The target was a nuclear transport factor 2 family protein from Actinomycetes, or possibly one domain of it. The site lay along one of its helices and the neighbouring strands, and the binder was a 120-residue nanobody.

Target sequence: MPSNATATGPRVAGTVRPRDVSSLPRARPARWTGCMTDQISREDRRVAESDIARLVHTYCHRLDAGDFDAVAAMFEHATWQLSSEIVTTGSAEKTAVLQEAMMLHDGKPGTRHMVSNLVVDVAGDGQTARSLSYVLTSQVAPGFPLQLISQARYEDTFSNRNGQWRFASRVVHSDGVGDMSHHQKGAAG

Starting nanobody: QVQLQESGGGSVQAGGSLRLSCVASGSTSSIKLMDWYRQAPGKQRELVAGISRRGITYYGDFVKGRFTISRDNAKNTVYLQMDSLKPEDTAVYYCAAINYLSLEFRGAYWGHGTQVTVSS

Co-folded model of the target and the binder:
């Protein structure tokens, strides 16, 4: 299962922008000066949005490959809230969490996490960002015919570290689950 | 129900060592992670170390190689070997057992804590 960590609290989703006419090109001063703003350019914003979209999709590929070390590494500098009292902070801990929670069938979870409706909002200074997306998860496994097992929304934040975007937090908003018996290790007692 | 009992705390001079133990009893087969946390007066509880059932270990950044977590499955016991202790390590140390029902929900059980005091 993806890192469906318990929400750390409600977050105001990034600006959901209906058809945003303010994104149309504005006339730029004839000469760029460093004193105008510390705002990123429109082109740099689009590059950031593309890099962030890649992070969100790469997570799904790595998780569905059962490569939990690679998933945890993407969140090394991010927090996952495990309970009201426990927050994970390092990649090794996150790997331990995934390995103990996720079922594998011949080394694979048998899932497809399908992200859609991804909206990315990059802050004006280019140092932080947020995204909101839908995720549907299907699964097929031995003895388990293809079916949808989860519907959720990812609310993600990101930070820019030396020109490289990284996850900063994730809140998973579960809308509902189907039959999870072949994906998550259930509690026996 | 899981019950946790810490032991091995006490007073030691800076540079010294202590070995904490946490014995788990009850429904121990459901435990996926065993963690040590600490809390000094006026500070928030922080992760010291943890170990998964499969043996993956992890440590808080402040540990910097000074502490080692290990387990003895036959005794349902987790140990924290603390070396090169500093006055800043003075705190109550808590054992925690984490039972994963799903990635979205966790049951956590806590011990009563054991005091560690490091004097200069």
């Amino acid at each position: 299962m993806p890192s469906n960590a318990t929400a750390t609290g409600p977050r105001v989703a990034g600006t959901v922008r209906p058809r945003d006419v303010s994104s149309l090109p504005r006339a730029r001063p004839a000469r760029w000066t460093g004193c105008m703003t510390d705002q990123i350019s429109r082109e740099d914003r689009r590059v950031a949005e593309s890099d962030i979209a890649r992070l969100v999709h790469t997570y799904c590929h790595r998780l569905d490959a059962g490569d939990f070390d690679a998933v945890a590494a993407m969140f090394e500098h991010a927090t996952w809230q495990l309970s009201s009292e426990i927050v994970t902070t390092g990649s090794a801990e996150k790997t331990a969490v995934l390995q103990e929670a996720m079922m594998l069938h011949d080394g694979k979870p048998g899932t497809r996490h399908m992200v859609s409706n991804l909206v990315v909002d990059v802050a004006g200074d280019g140092q932080t960002a947020r995204s909101l997306s839908y995720v549907l998860t299907s699964q097929v496994a031995p003895g388990f015919p293809l079916q949808l097992i989860s519907q959720a929304r990812y609310e993600d934040t990101f930070s820019n570290r030396n020109g490289q975007w990284r996850f900063a937090s994730r809140v998973v908003h579960s809308d509902g689950v189907g039959d999870m018996s072949h994906h998550q290790k259930g509690a026996a007692g | 129900q899981v019950q946790l009992q810490e032991s091995g705390g006490g007073s030691v001079q800076a540079g010294g060592s202590l070995r904490l133990s946490c014995v788990a009893s009850g429904s121990t087969s459901s435990i996926k992670l065993m963690d040590w946390y600490r809390q000094a007066p006026g500070k928030q509880r922080e992760l010291v170390a943890g170990i998964s059932r499969r043996g993956i270990t992890y440590y808080g950044d402040f540990v910097k190689g000074r502490f080692t977590i290990s387990r003895d499955n036959a005794k349902n016991t987790v140990y924290l070997q603390m070396d090169s202790l500093k006055p800043e390590d003075t705190a109550v140390y808590y054992c925690a057992a984490i039972n994963y029902l799903s990635l979205e929900f966790r049951g956590a059980y806590w011990g009563h804590g054991t005091q560690v005091t490091v004097s200069s």

Residues are numbered sequentially along each chain, with no antibody numbering scheme. At the start, the binder's CDR1 and CDR2 loops faced the target's helix around A96 and E100, while CDR3 reached toward target residues L82, I86 and S174. All structures were computed, and each mutation's effect was inferred from those models rather than measured.

## Candidate 1: positions 98, 102 and 103

I98T/S102V/L103I was predicted to bind worse than the starting design. In CDR3, I98 had rested against the target's I86, L103 had met its M1, P2 and A101, and S102 had grazed its Q184. Threonine offers less nonpolar surface than isoleucine, which may have mattered, but the model could not place this candidate reliably.

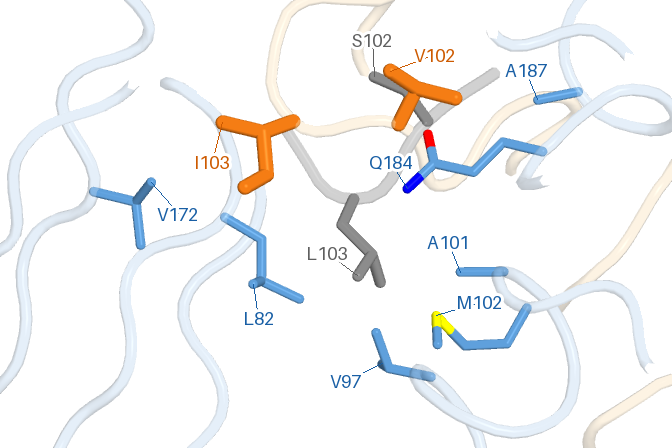
L103I and S102V near target V97, A101, M102 and Q184, with old side chains gray, new ones orange and target residues blue. Throughout, dashed lines are the polar contacts of just the one model drawn; the discussion ignores those that don't recur across predictions.

## Candidate 2: positions 54 and 100

R54Y/Y100R also brought a predicted loss. R54, in CDR2, had hydrogen-bonded to the target's Q99 and E100, and Y100, in CDR3, had lain against its L82 and V97. No dependable complex emerged, though a charged arginine would be expected to suit those two nonpolar residues poorly.

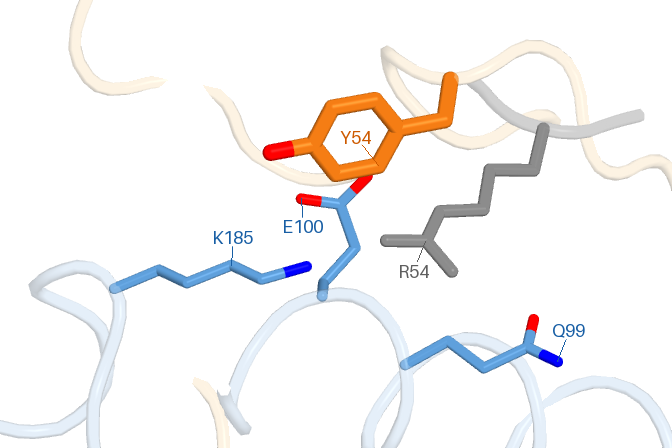
R54Y beside target Q99, E100 and K185.

## Candidate 3: positions 52 and 102

With S52K/S102N, predicted affinity fell. The binder's small S52 had sat against the target's E100, while S102 made little contact. Lysine could in principle pair with that glutamate, but it needs much more room. The binding geometry was too uncertain to test either idea.

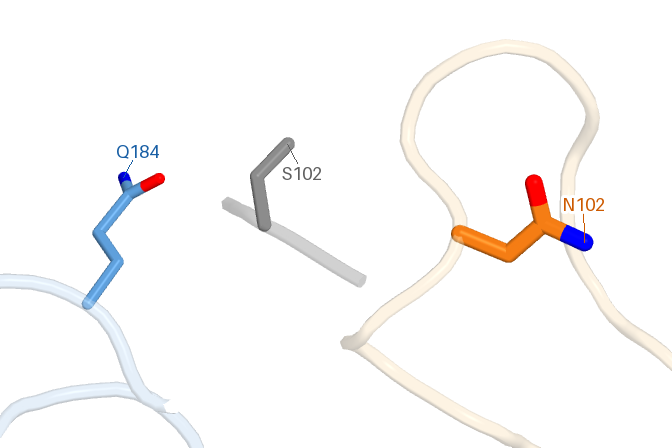
S102N near target Q184, with the variant laid onto the earlier pose.

## Candidate 4: positions 30, 54 and 98

S30L/R54P/I98E was predicted to bind more weakly, and its placement was unresolved. S30, in CDR1, had no steady partner. Proline lacks a backbone NH and so may have disrupted the bonding of position 54 to the target's E100, while I98E put a charge where the binder had met the target's nonpolar I86.

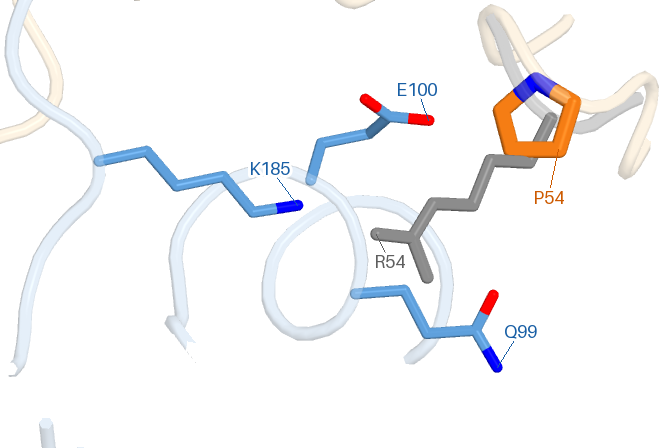
R54P near target Q99, E100 and K185, with the variant laid onto the earlier pose.

## Candidate 5: positions 56 and 58

The pair I56N/Y58R gave a predicted loss. These CDR2 residues had covered the target helix, I56 at T95, A96 and Q99, and Y58 at A92, E93 and A96. Polar replacements plausibly fitted the exposed alanines less well, although no trustworthy pose was available to show it.

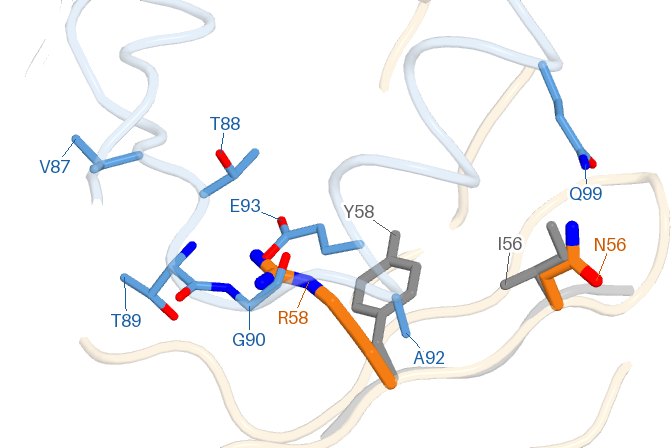
Y58R and I56N near target A92, E93 and Q99, with the variant laid onto the earlier pose.

## Candidate 6: positions 100, 105 and 106

Y100F/F105H/R106L was predicted to bind far more tightly and became the best design so far. The binder shifted on the target. F100, lacking tyrosine's hydroxyl, left the target's L82 and settled against its V97, E100 and A101. Where F105 had only brushed target L82, H105 nestled among S150, S174, G176 and V177 and hydrogen-bonded to the G176 backbone. L106 kept arginine's contact with target L82 and added S83 and I86, a largely nonpolar patch suited to leucine.

Unchanged binder residues gained too: L101 reached the target's M180, L103 its L63, and R54 met its Q99 while moving away from the like-charged K185. CDR3 seemed better seated as a whole, but no single mutation could be credited.

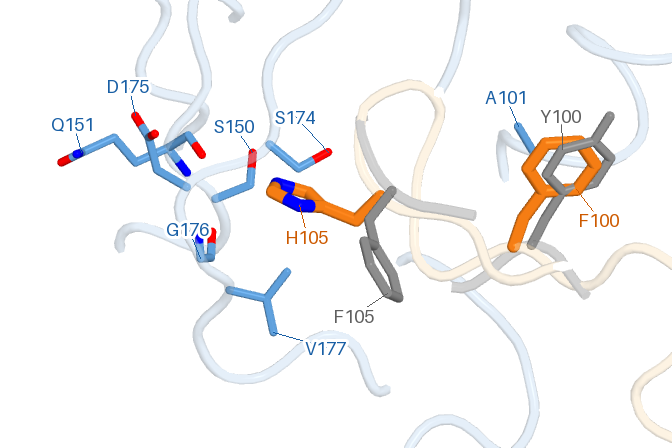
F105H and Y100F near target A101, S150, S174, G176 and V177, with the old binder laid onto the new pose.

## Candidate 7: positions 52, 100 and 106

Against this new best, S52V/F100Y/L106R produced a large predicted loss. It restored the binder's original tyrosine and arginine and put a branched side chain beside the target's E100. The pose became uncertain, suggesting that H105 could not hold the new arrangement against these combined changes.

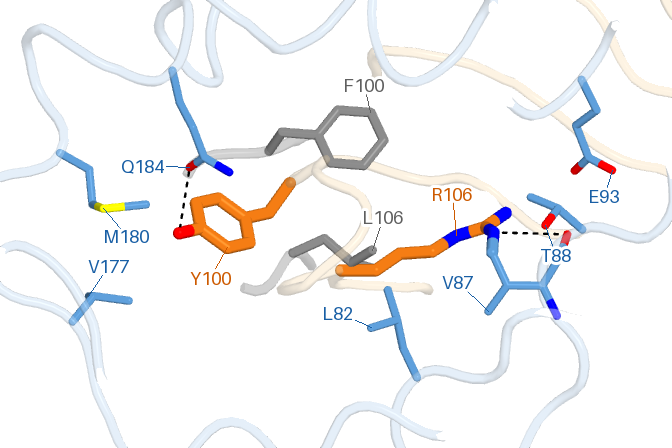
L106R and F100Y with target L82, V87, V177 and M180.

## Candidate 8: positions 54, 104 and 106

Predicted affinity fell steeply with R54N/E104G/L106Y. The binder's E104 had lain against the target's A152 and V172 and hydrogen-bonded to its Y154 and S174. Glycine, with no side chain, merely skimmed target Q184. N54 kept a backbone hydrogen bond to target E100 but lost arginine's salt bridge, and Y106 met target L82 and V97 while giving up S83 and I86. The binder moved, perhaps because several anchors weakened together.

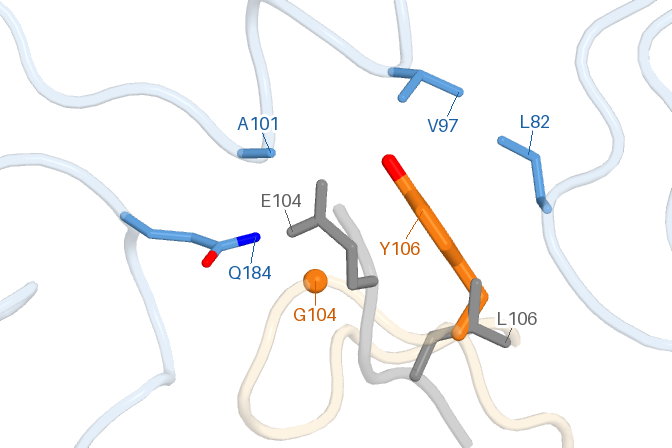
E104G and L106Y near target L82, V97, A101 and Q184, with the old binder laid onto the new pose.

## Candidate 9: positions 52, 58 and 100

S52I/Y58E/F100V was predicted to bind much worse. In a shifted pose, I52 left the target's E100 for E93 and K94, E58 traded tyrosine's helix coverage for a salt bridge to K94, and the smaller V100 touched target L98 and A101. The binder's R53 gained a salt bridge to target E100, but both R53 and R54 lost their backbone hydrogen bonds to it. New charge pairs apparently did not repay the lost fit.

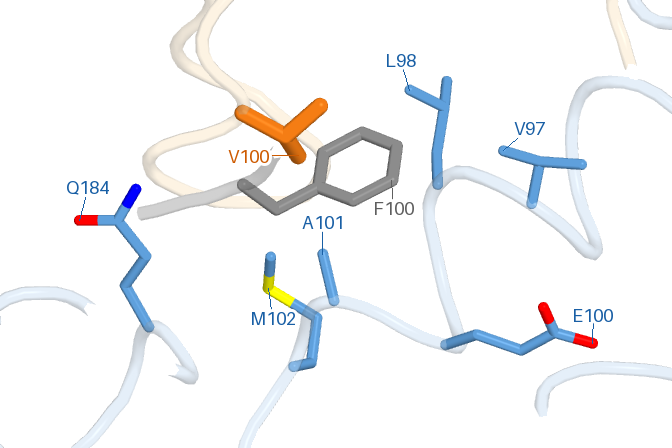
F100V among target V97, L98, E100, A101 and Q184.

## Candidate 10: positions 101 and 104

For L101F/E104M, the predicted loss was large. L101 had touched the target's V177 and M180, whereas F101 hardly reached its K185 and G186. Methionine cannot reproduce glutamate's hydrogen bond to target Y154, and M104 ended up by target A5. The binder's L103 also left target L63 and W80, suggesting that CDR3 had come unseated as the pose changed.

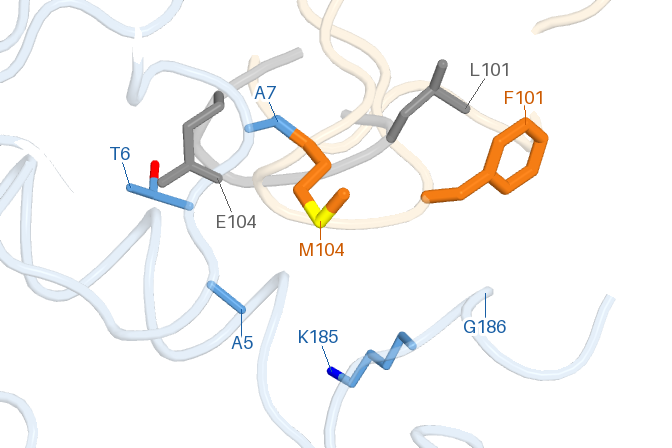
E104M and L101F near target A5, K185 and G186, with the old binder laid onto the new pose.

## Candidate 11: positions 54, 58 and 105

R54N/Y58N/H105Y was predicted to bind far more weakly. It removed the binder's salt bridge partner for target E100, took an aromatic ring off the helix and put a larger ring where H105 had bonded to target G176. With no reliable complex, these possible costs could not be separated.

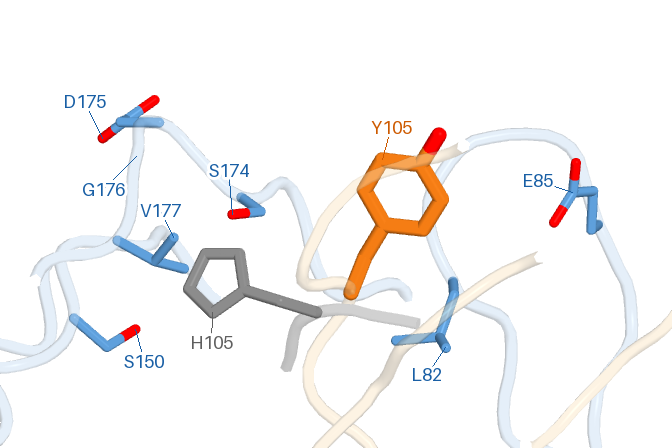
H105Y with target S150, S174, G176 and V177.

## Candidate 12: positions 102, 103 and 105

A large predicted loss followed S102R/L103I/H105K. L103 had been tucked among the target's L63, W80, L98 and A101. After the binder shifted, I103 only grazed target Q184, as did R102, and K105 had no steady partner. Isoleucine branches closer to the backbone than leucine and may have fitted that pocket poorly, though the two new charges could also have been responsible.

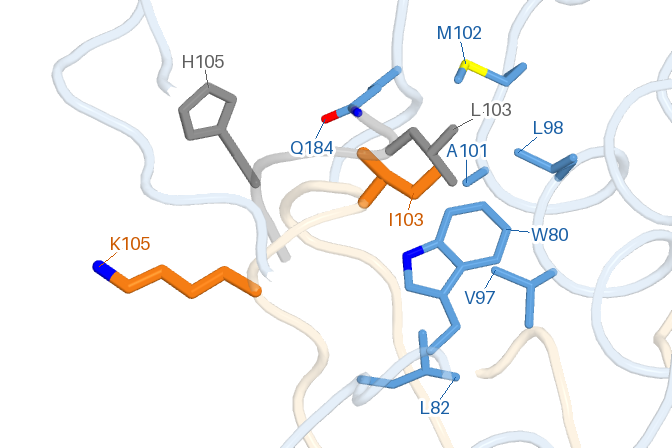
L103I and H105K with target W80, L82, L98, A101 and Q184.

## Candidate 13: positions 100 and 101

F100Y/L101G sent predicted affinity sharply down, and the model found no convincing placement. Glycine removed the side chain that had met the target's V177 and M180 and probably loosened the loop. Tyrosine returned a hydroxyl to the ring that had lain against the target helix. Either could have contributed.

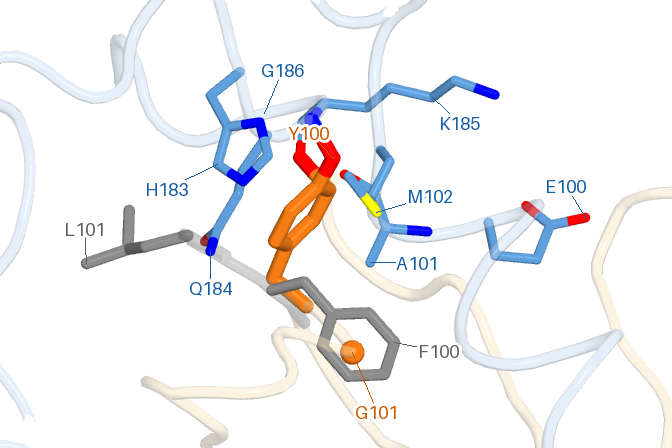
F100Y and L101G near target E100, A101, M102 and Q184.

## Candidate 14: positions 33 and 101

L33F/L101I was predicted to bind far worse. In CDR1, F33 pressed against the target's A96, V97 and E100, which leucine had only skimmed, while I101 kept target M180 but lost V177. Although the binder's F100 and H105 gained hydrogen bonds, its R53 lost one to target E100 and its Y58 left target A96. The bulkier ring may have nudged CDR2 away from the helix.

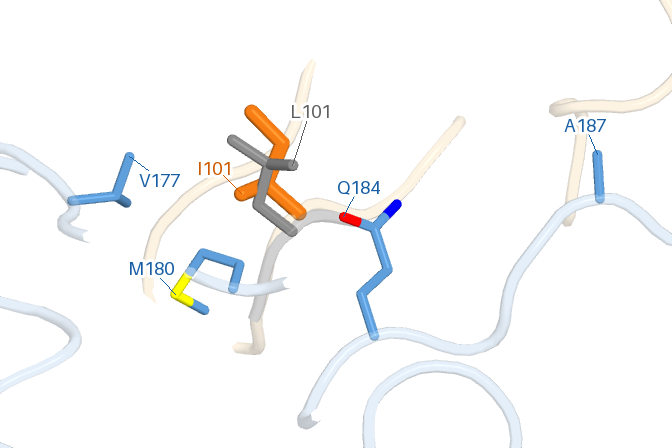
L101I near target V177, M180, Q184 and A187.

## Candidate 15: positions 32, 56 and 105

With K32N/I56R/H105F, the binder was predicted to bind much more weakly. N32 added a hydrogen bond to the target's E100, and R56 kept isoleucine's contacts with its T95 and A96. F105, whose ring cannot hydrogen-bond as histidine's does, left the site around target S174 and G176 and scarcely touched M1. The binder's L101 and L103 also lost target M180 and W80, respectively, pointing to CDR3 as the likelier source of trouble.

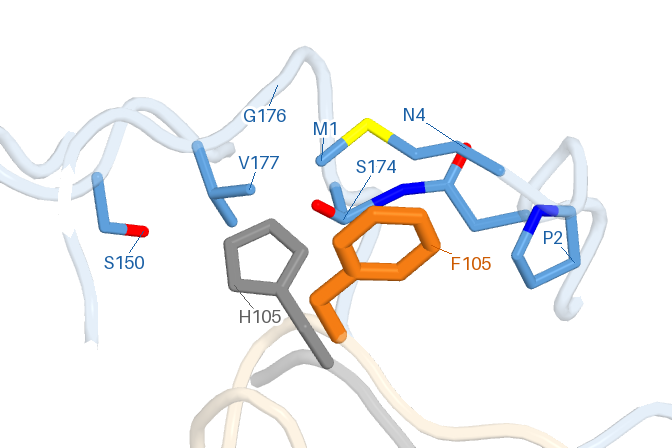
H105F with target M1, S150, S174, G176 and V177.

## Candidate 16: positions 102 and 107

S102T/G107I gave a predicted gain and was carried forward. S102 had only brushed the target's A101, M180 and H183, whereas threonine, one methyl group larger, rested against its S150. The binder's E104 gained a hydrogen bond to target H113, although L101 lost target M180. Neither glycine nor isoleucine at 107 made steady contact, so any contribution there was probably indirect, perhaps through stiffening CDR3.

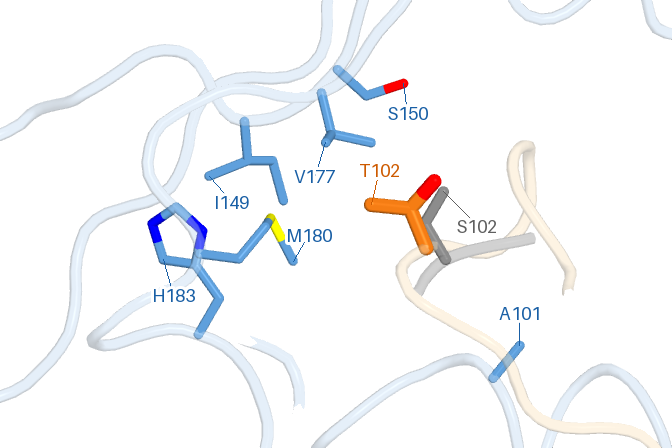
S102T among target A101, I149, S150, V177, M180 and H183.

## The best design and what the target wanted

Candidate 16 was the best overall. It carried Y100F/S102T/F105H/R106L/G107I, all in CDR3, and was predicted to bind far better than the start, with a confidently modelled interface.

Final nanobody: QVQLQESGGGSVQAGGSLRLSCVASGSTSSIKLMDWYRQAPGKQRELVAGISRRGITYYGDFVKGRFTISRDNAKNTVYLQMDSLKPEDTAVYYCAAINFLTLEHLIAYWGHGTQVTVSS

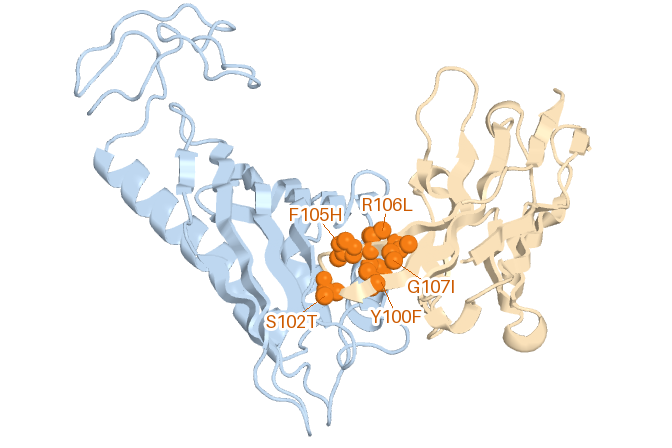
The final complex, with the target pale blue, the binder pale orange and side chains that differ from the start as orange spheres.

Mutations always came in groups, so preferences at single positions remained inferences. The predictions favored a CDR3 that combined nonpolar packing with well-placed hydrogen bonds. Phenylalanine at 100 lay against the target helix, and leucines at 101, 103 and 106 met, respectively, the target's V177, its L63/W80/L98 pocket and its L82/I86 patch. Between them, a small threonine at 102 touched target S150, glutamate at 104 bonded to target H113 and Y154, and histidine at 105 bonded to target S174.

Elsewhere, the predictions favored the original residues: a small S52 and the backbone bonds of R53 and R54 at target E100, I56 and Y58 over target A96, and I98, Y37 and W110 around target I86, with W110 also bonding to E85. They disfavored combinations that put charges on nonpolar patches, added bulk at binder positions 33 or 52, or replaced the hydrogen-bonding side chains at 104 and 105, even when new contacts appeared elsewhere.